# Designing a minibinder against an Aeromonas DUF2314 protein

The target is a DUF2314 domain-containing protein from Aeromonas.

Target sequence: MKPYKLTNAEEKAAAFPNTFKLPDAEARASLGPGIYAKLGFEPCIENCPTERMWVLVLNRLEGQPYLYEGILKNDPEFFPPEMLSCYDVVHFSPEHILDILRP

Starting binder: MVEVINKIMDTLKAVLAASGGKKVKKLINDMAGLEEIKELVQEEASIDKIIKATKSILKMYKKRYKKTGDPDIKVIVNILKFLLKYFKEEKKKQ

Predicted starting complex, target first:
Amino acid sequence: MKPYKLTNAEEKAAAFPNTFKLPDAEARASLGPGIYAKLGFEPCIENCPTERMWVLVLNRLEGQPYLYEGILKNDPEFFPPEMLSCYDVVHFSPEHILDILRP
Amino acid sequence: MVEVINKIMDTLKAVLAASGGKKVKKLINDMAGLEEIKELVQEEASIDKIIKATKSILKMYKKRYKKTGDPDIKVIVNILKFLLKYFKEEKKKQ
């Protein structure tokens, strides 16, 4: 049970095609450990804004429903710490990836 | 407007890559306010909303710089000042 859902970045890019660009689908599907992915965290709390935060990829998953496992590397501003904190485990897939950072 | 903020953000990410990743957590935390502004621009928020958010975020980063003296935060303050001026000029064109 999650206190948030992840923004579908592919849907956002489709809705704002001139201003909202994503990394290539191939790039988003080929992440590995040590790469950072930016995700949108939409709280399941009314009137709470979406936060775009960075997740460090740890593993590629074999099973469904998600392709990646990582840990949150920002301190959330709007989530109570009991709902989402830095270093929490985050599961996500290529359609959720807003941006990539390769250190 | 989106091209301007994308250029700024790409430049900051390139600085991180040159550092060998030592400052990744600090940089992503320092950039959070710029990421918020980028989100508004990407989703085509009104120029008034973008200006209001930029002012609020600038105020927060100025306070942080006063408390910490952190030169990295001073860079972000200067970027926010530039963006605020830029967005106000863009509003005049409307």

All structures and affinity outcomes here are computed predictions, with no experimental measurements behind them.

1. The starting binder is the first template, the design on which mutations are made. V41L enlarges a helix 2 residue that only grazes target T19. Predicted affinity is about the same, so the template is kept. L41 also just brushes T19, which suggests that the extra carbon finds little surface to bury.

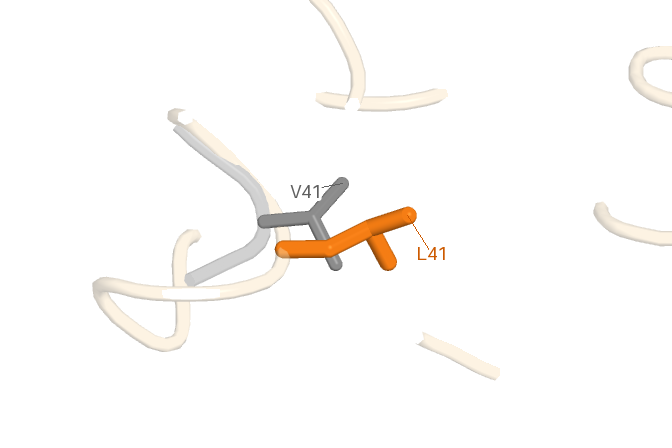
Close-up of V41L, with the old side chain gray and the new one orange; target residues, blue in close-ups, are too distant to appear here. Throughout, dashed lines are the polar contacts of just the one model drawn; the description keeps to bonds found in a majority of the models.

2. E39S replaces a helix 2 glutamate that rests against target R52 and forms a salt bridge with it. The mutation is expected to reduce affinity and is dropped. The variant cannot be placed reliably on the target, so its contacts are unknown. Serine is short and neutral, and this template probably depends on the longer side chain reaching R52.

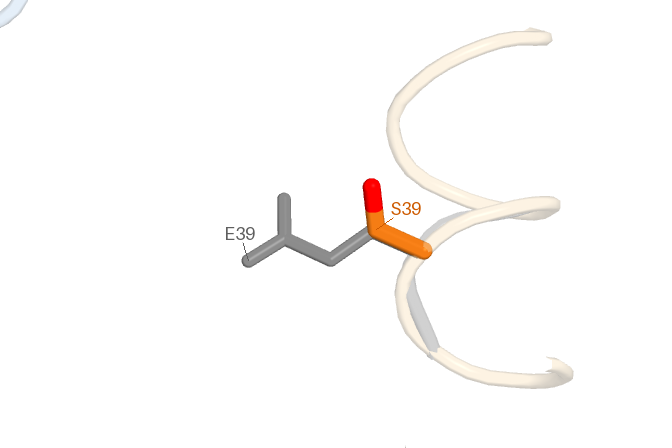
E39S, with the old binder overlaid on the new pose.

3. L16M/Q42L changes two helices. In helix 1, L16 lies against target L101. In helix 2, Q42 touches target F20 and makes a hydrogen bond to target R52 and a backbone hydrogen bond with target T19. Reduced affinity is expected. No dependable binding pose emerges. Leucine's side chain cannot hydrogen-bond to R52, a plausible cost, although L16M may contribute too.

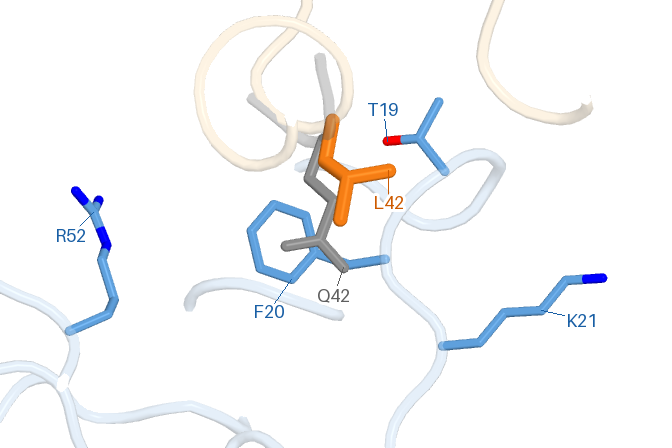
Q42L beside target T19, F20, K21 and R52.

4. E39G removes the binder side chain that pairs with target R52. This is expected to reduce affinity, and the binder's placement is uncertain. Glycine offers neither charge nor packing surface, and its flexibility tends to destabilize helices; either effect could matter in this template.

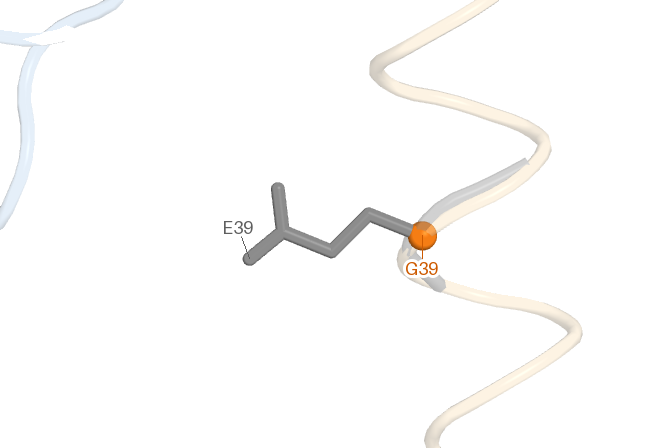
E39G, with the old binder superimposed on the new pose.

5. G21M/E35Y alters helix 2, where G21 barely reaches target P103 and E35 lies along target K38 in a salt bridge. The pair is expected to reduce affinity. There is no trustworthy model of the new contacts. Tyrosine gives up the charge that complements the lysine, while methionine adds bulk where there was none, and the two effects cannot be separated.

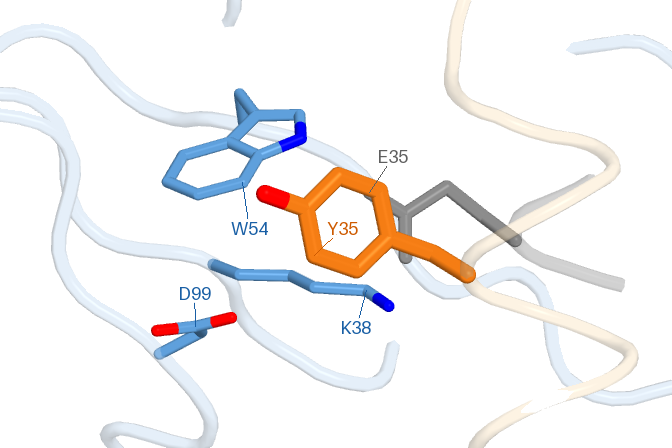
E35Y with target K38, W54 and D99.

6. K25R/Q42S exchanges a helix 2 lysine that touches target Y87 and shortens the glutamine that meets target T19, F20 and R52. The prediction is reduced affinity, with no well-defined complex. Arginine keeps the positive charge, whereas serine probably cannot span the same distance as glutamine. Still, either mutation could be responsible.

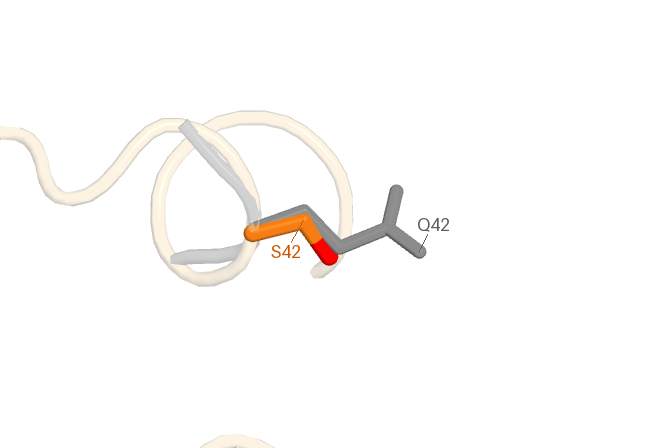
Q42S, with the old binder laid over the new pose.

7. Q42F, made alone, puts an aromatic ring in place of the amide that sits against target F20 and bonds to target R52. It is expected to reduce affinity. The pose is unresolved. A ring might seem a good partner for F20, but any such packing apparently fails to make up for losing glutamine's shape and hydrogen bond.

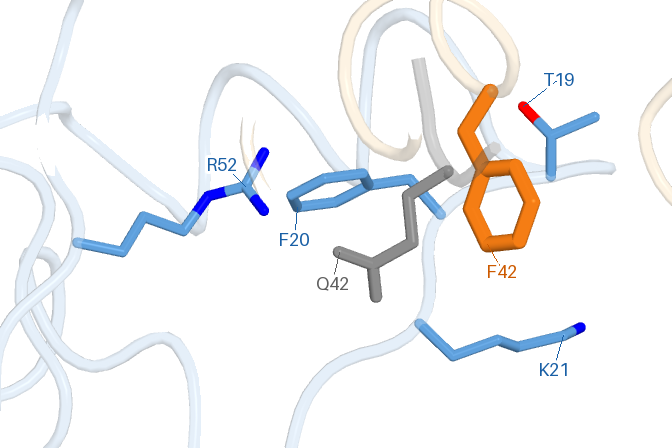
Q42F among target T19, F20, K21 and R52.

8. Q42Y gives the same position, next to target T19, F20 and R52, a ring bearing a hydroxyl. Here too, reduced affinity is expected, and no reliable pose is found. Tyrosine can form hydrogen bonds, so that ability alone seems insufficient. The site probably needs the polar group at a particular distance and angle.

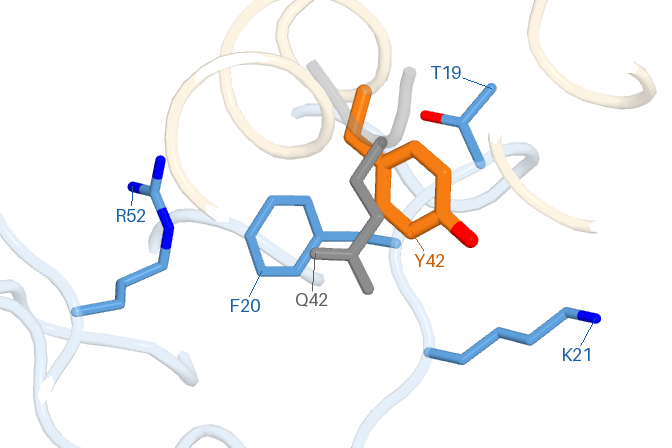
Q42Y among target T19, F20, K21 and R52.

9. I28V/E39S trims two helix 2 residues. I28 nestles against target W54, K73 and N74, with a backbone hydrogen bond to N74, and E39 pairs with target R52. Together the mutations are expected to reduce affinity, and the contacts cannot be assigned. E39S is already unfavorable alone in round 2, so little can be concluded about valine.

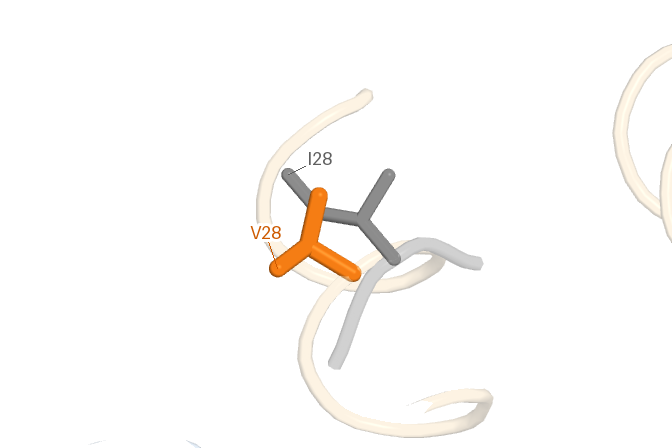
I28V, with the old binder overlaid on the new pose.

10. I28F enlarges the residue facing target W54, K73 and N74. It is expected to enhance affinity greatly, and the variant becomes the template. F28 retains contact with W54 and K73, keeps the backbone bond to N74, and also reaches target Y36 and L101. The ring likely fills a largely hydrophobic patch that isoleucine only partly covers. Elsewhere, binder N29 trades a hydrogen bond to target N74 for contact with target D75. Two salt bridges disappear, binder K38 to target D99 and binder E39 to target R52, but better packing appears to outweigh them.

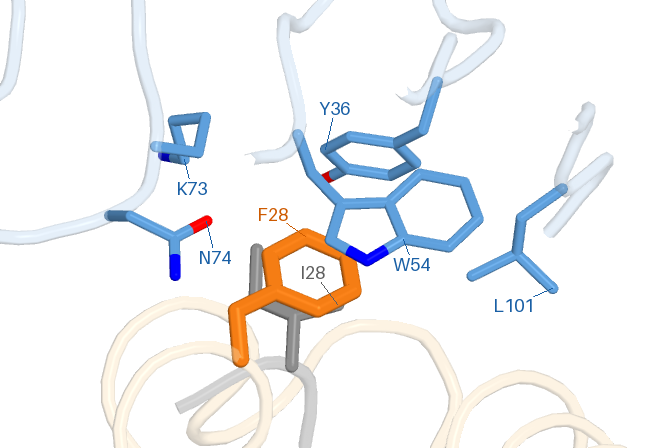
I28F with target Y36, W54, K73, N74 and L101.

11. On the template carrying F28, E35N replaces the glutamate salt-bridged to target K38 with a shorter, neutral amide. A large reduction in affinity is expected. The binder has no convincing placement. As with the tyrosine in round 5, the negative charge is gone, and this single mutation suggests that an acid long enough to reach the lysine is important.

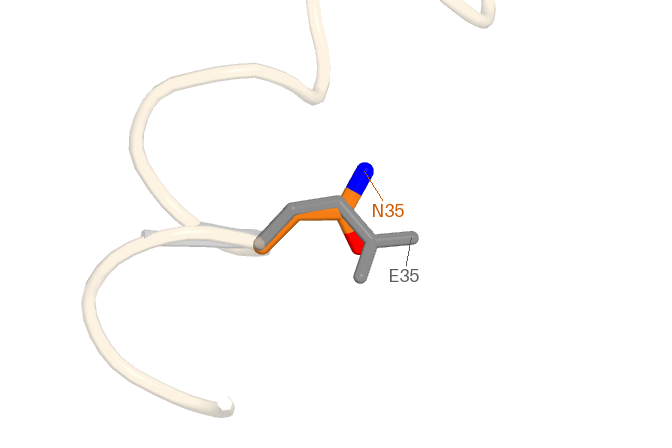
E35N, with the old binder superimposed on the new pose.

12. F28E substitutes an acid for the ring lying among target Y36, W54, K73 and L101. This is expected to reduce affinity sharply, and the modelled pose is unreliable. Although the target has lysines nearby, burying a carboxylate against aromatic and aliphatic groups probably costs too much in lost hydration, and the ring's packing goes as well.

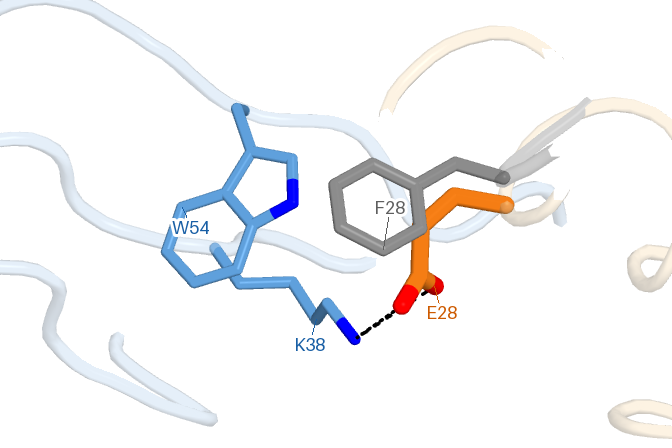
F28E with target K38 and W54, the old binder overlaid on the new pose.

13. L16A shrinks the helix 1 residue that leans on target L101. Enhanced affinity is expected, so A16 joins F28 in the template. Alanine itself hardly touches L101, but binder K13 now packs against target D99 and hydrogen-bonds to the backbone of target I100. Binder E44 also picks up a hydrogen bond to target T19. Removing bulk may let helix 1 settle more favorably against this target strand.

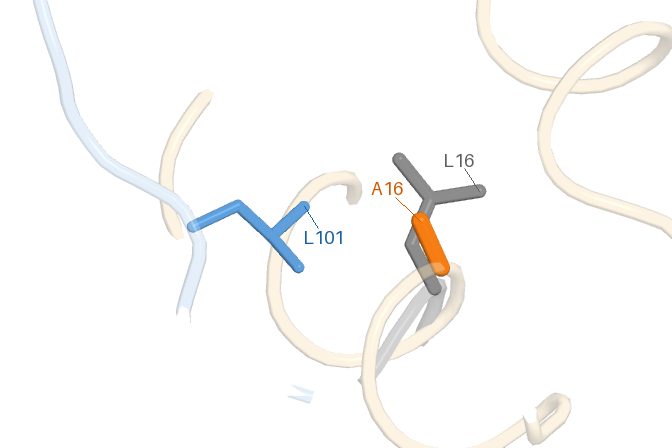
L16A beside target L101.

14. E39G is made again, now in a template where E39 touches target R52 without a salt bridge. It is expected to reduce affinity greatly. No clear pose results. The glutamate seems to contribute more than a close ion pair here, perhaps through packing or helix stability.

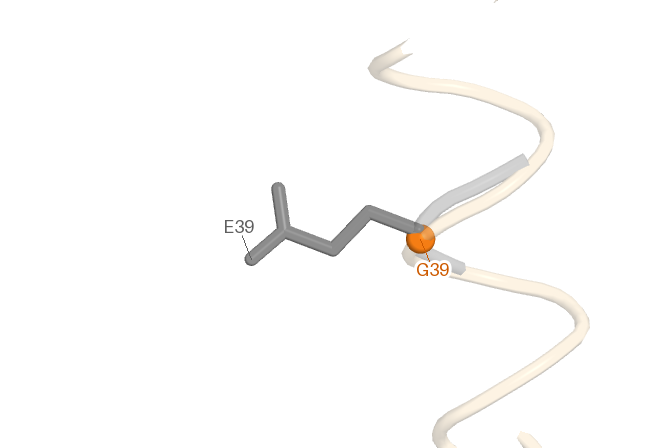
E39G, with the old binder laid over the new pose.

15. V41Q/Q42H changes neighbors in helix 2: V41 grazes target T19, while Q42 engages target T19, F20 and R52. The expected result is much reduced affinity. Q41 remains marginal, and H42 keeps the backbone bond to T19 and the contact with F20 but loses the bond to R52. Binder K13 gives up its gains from round 13, and binder V2 leaves target T19. New polar links form from binder E35, E36 and E39 to target W54, R52 and K12, respectively, yet they apparently do not compensate. The result fits a preference for Q42, though V41Q may share the cost.

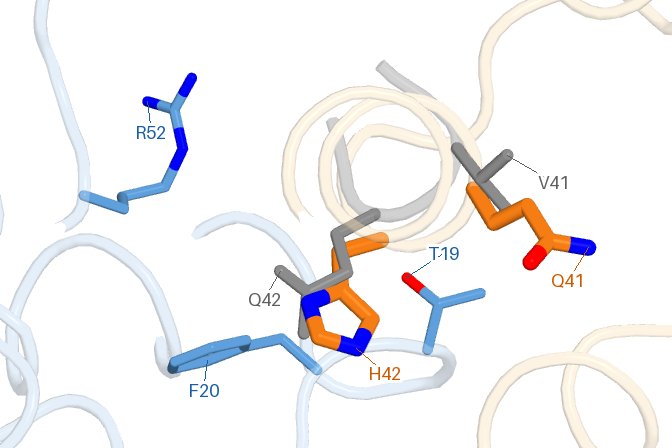
V41Q/Q42H with target T19, F20 and R52.

16. V24R/E39G lengthens a helix 2 residue that rests on target Y36 and removes the side chain touching target R52. The combination is expected to enhance affinity, and both mutations enter the template. R24 hydrogen-bonds to Y36 and lies against both Y36 and target P103. G39 scarcely contacts R52, while binder Q42 adds packing against target T19. Because E39G alone is strongly unfavorable on the same template in round 14, the rescue points to V24R. Its long stem and polar tip probably provide an anchor that makes E39 dispensable. Whether glycine helps or is merely tolerated alongside R24 is untested.

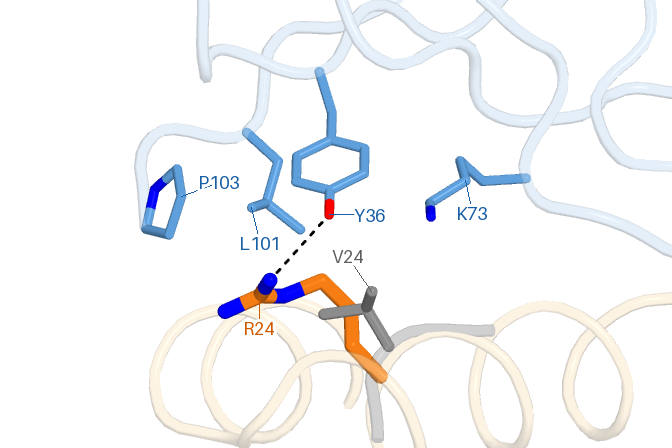
V24R with target Y36, K73, L101 and P103.

17. R24S/F28E replaces the arginine on target Y36 and P103 together with the ring on target Y36, W54, K73 and L101. A steep reduction in affinity is expected, and the template stays. The binder adopts a different pose in which neither S24 nor E28 holds a consistent target contact. Both anchors around Y36 are presumably lost, although round 12 suggests that F28E could be enough to explain the drop.

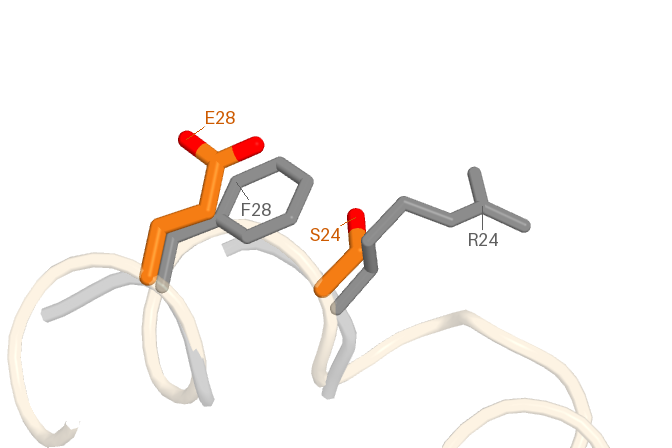
R24S/F28E, with the old binder overlaid on the new pose.

18. F28Y/E44S adds a hydroxyl to the ring beside target Y36 and W54. It also shortens a binder loop residue that touches target F16 and T19 and hydrogen-bonds to T19. This pair is expected to reduce affinity substantially. The pose shifts, leaving both new residues without a stable partner on the target. The hydroxyl may be hard to bury, or the loop contacts may be needed; this round cannot tell which.

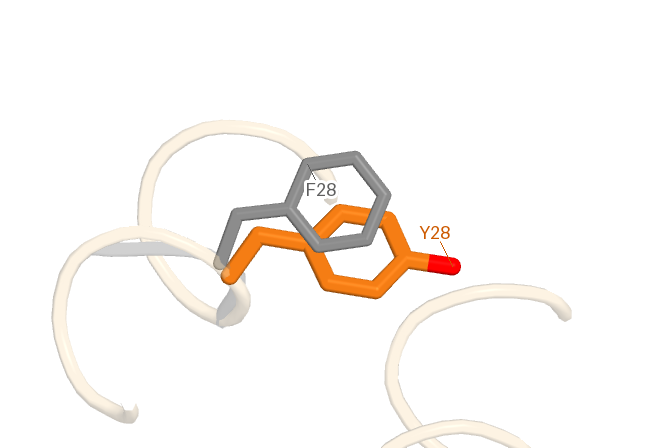
F28Y, with the old binder superimposed on the new pose.

19. F28L swaps the ring contacting target Y36, W54, K73 and L101 for a smaller, branched hydrophobic group. Greatly reduced affinity is expected. The binder again sits differently, and L28 makes no lasting contact. Taken with the original isoleucine, this suggests that hydrophobicity alone is insufficient and that the patch favors phenylalanine's size and flat shape.

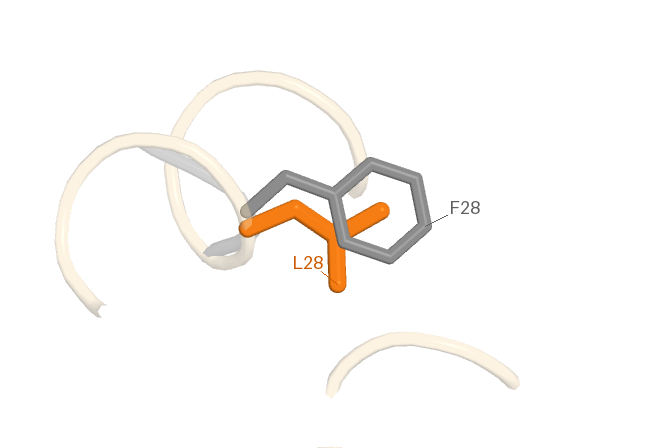
F28L, with the old binder laid over the new pose.

The best design overall is the template from round 16, which carries L16A/V24R/I28F/E39G. Its interface is modelled with confidence, and its predicted affinity is far higher than that of the starting binder.

Final binder: MVEVINKIMDTLKAVAAASGGKKRKKLFNDMAGLEEIKGLVQEEASIDKIIKATKSILKMYKKRYKKTGDPDIKVIVNILKFLLKYFKEEKKKQ

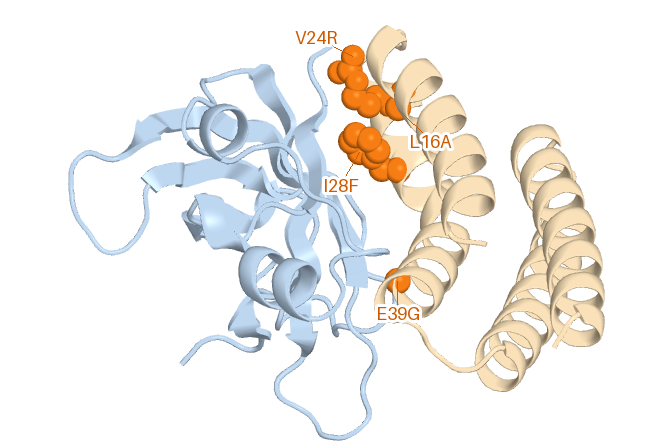
The whole final complex, with the target pale blue, the binder pale orange and the side chains that differ from the start shown as orange spheres.

The predictions favor a binder that grips this target mainly through helix 2. Position 28 prefers phenylalanine against target Y36, W54, K73 and L101, supported by arginine at 24 reaching target Y36 and P103. Further along, the preference turns polar: glutamate at 35 for target K38, and glutamine at 42 for target T19, F20 and R52. Binder E43 forms salt bridges with target K12 and R52, and binder E44 meets target F16 and T19, though neither is tested alone. In helix 1, a small residue at 16 is favored, apparently helping binder K13 engage target D99 and I100.

The predictions argue against an acidic or smaller aliphatic residue at binder position 28, loss of the acid at 35, and aromatic rings at 42. Shortening E39 is also disfavored in every variant tried without R24.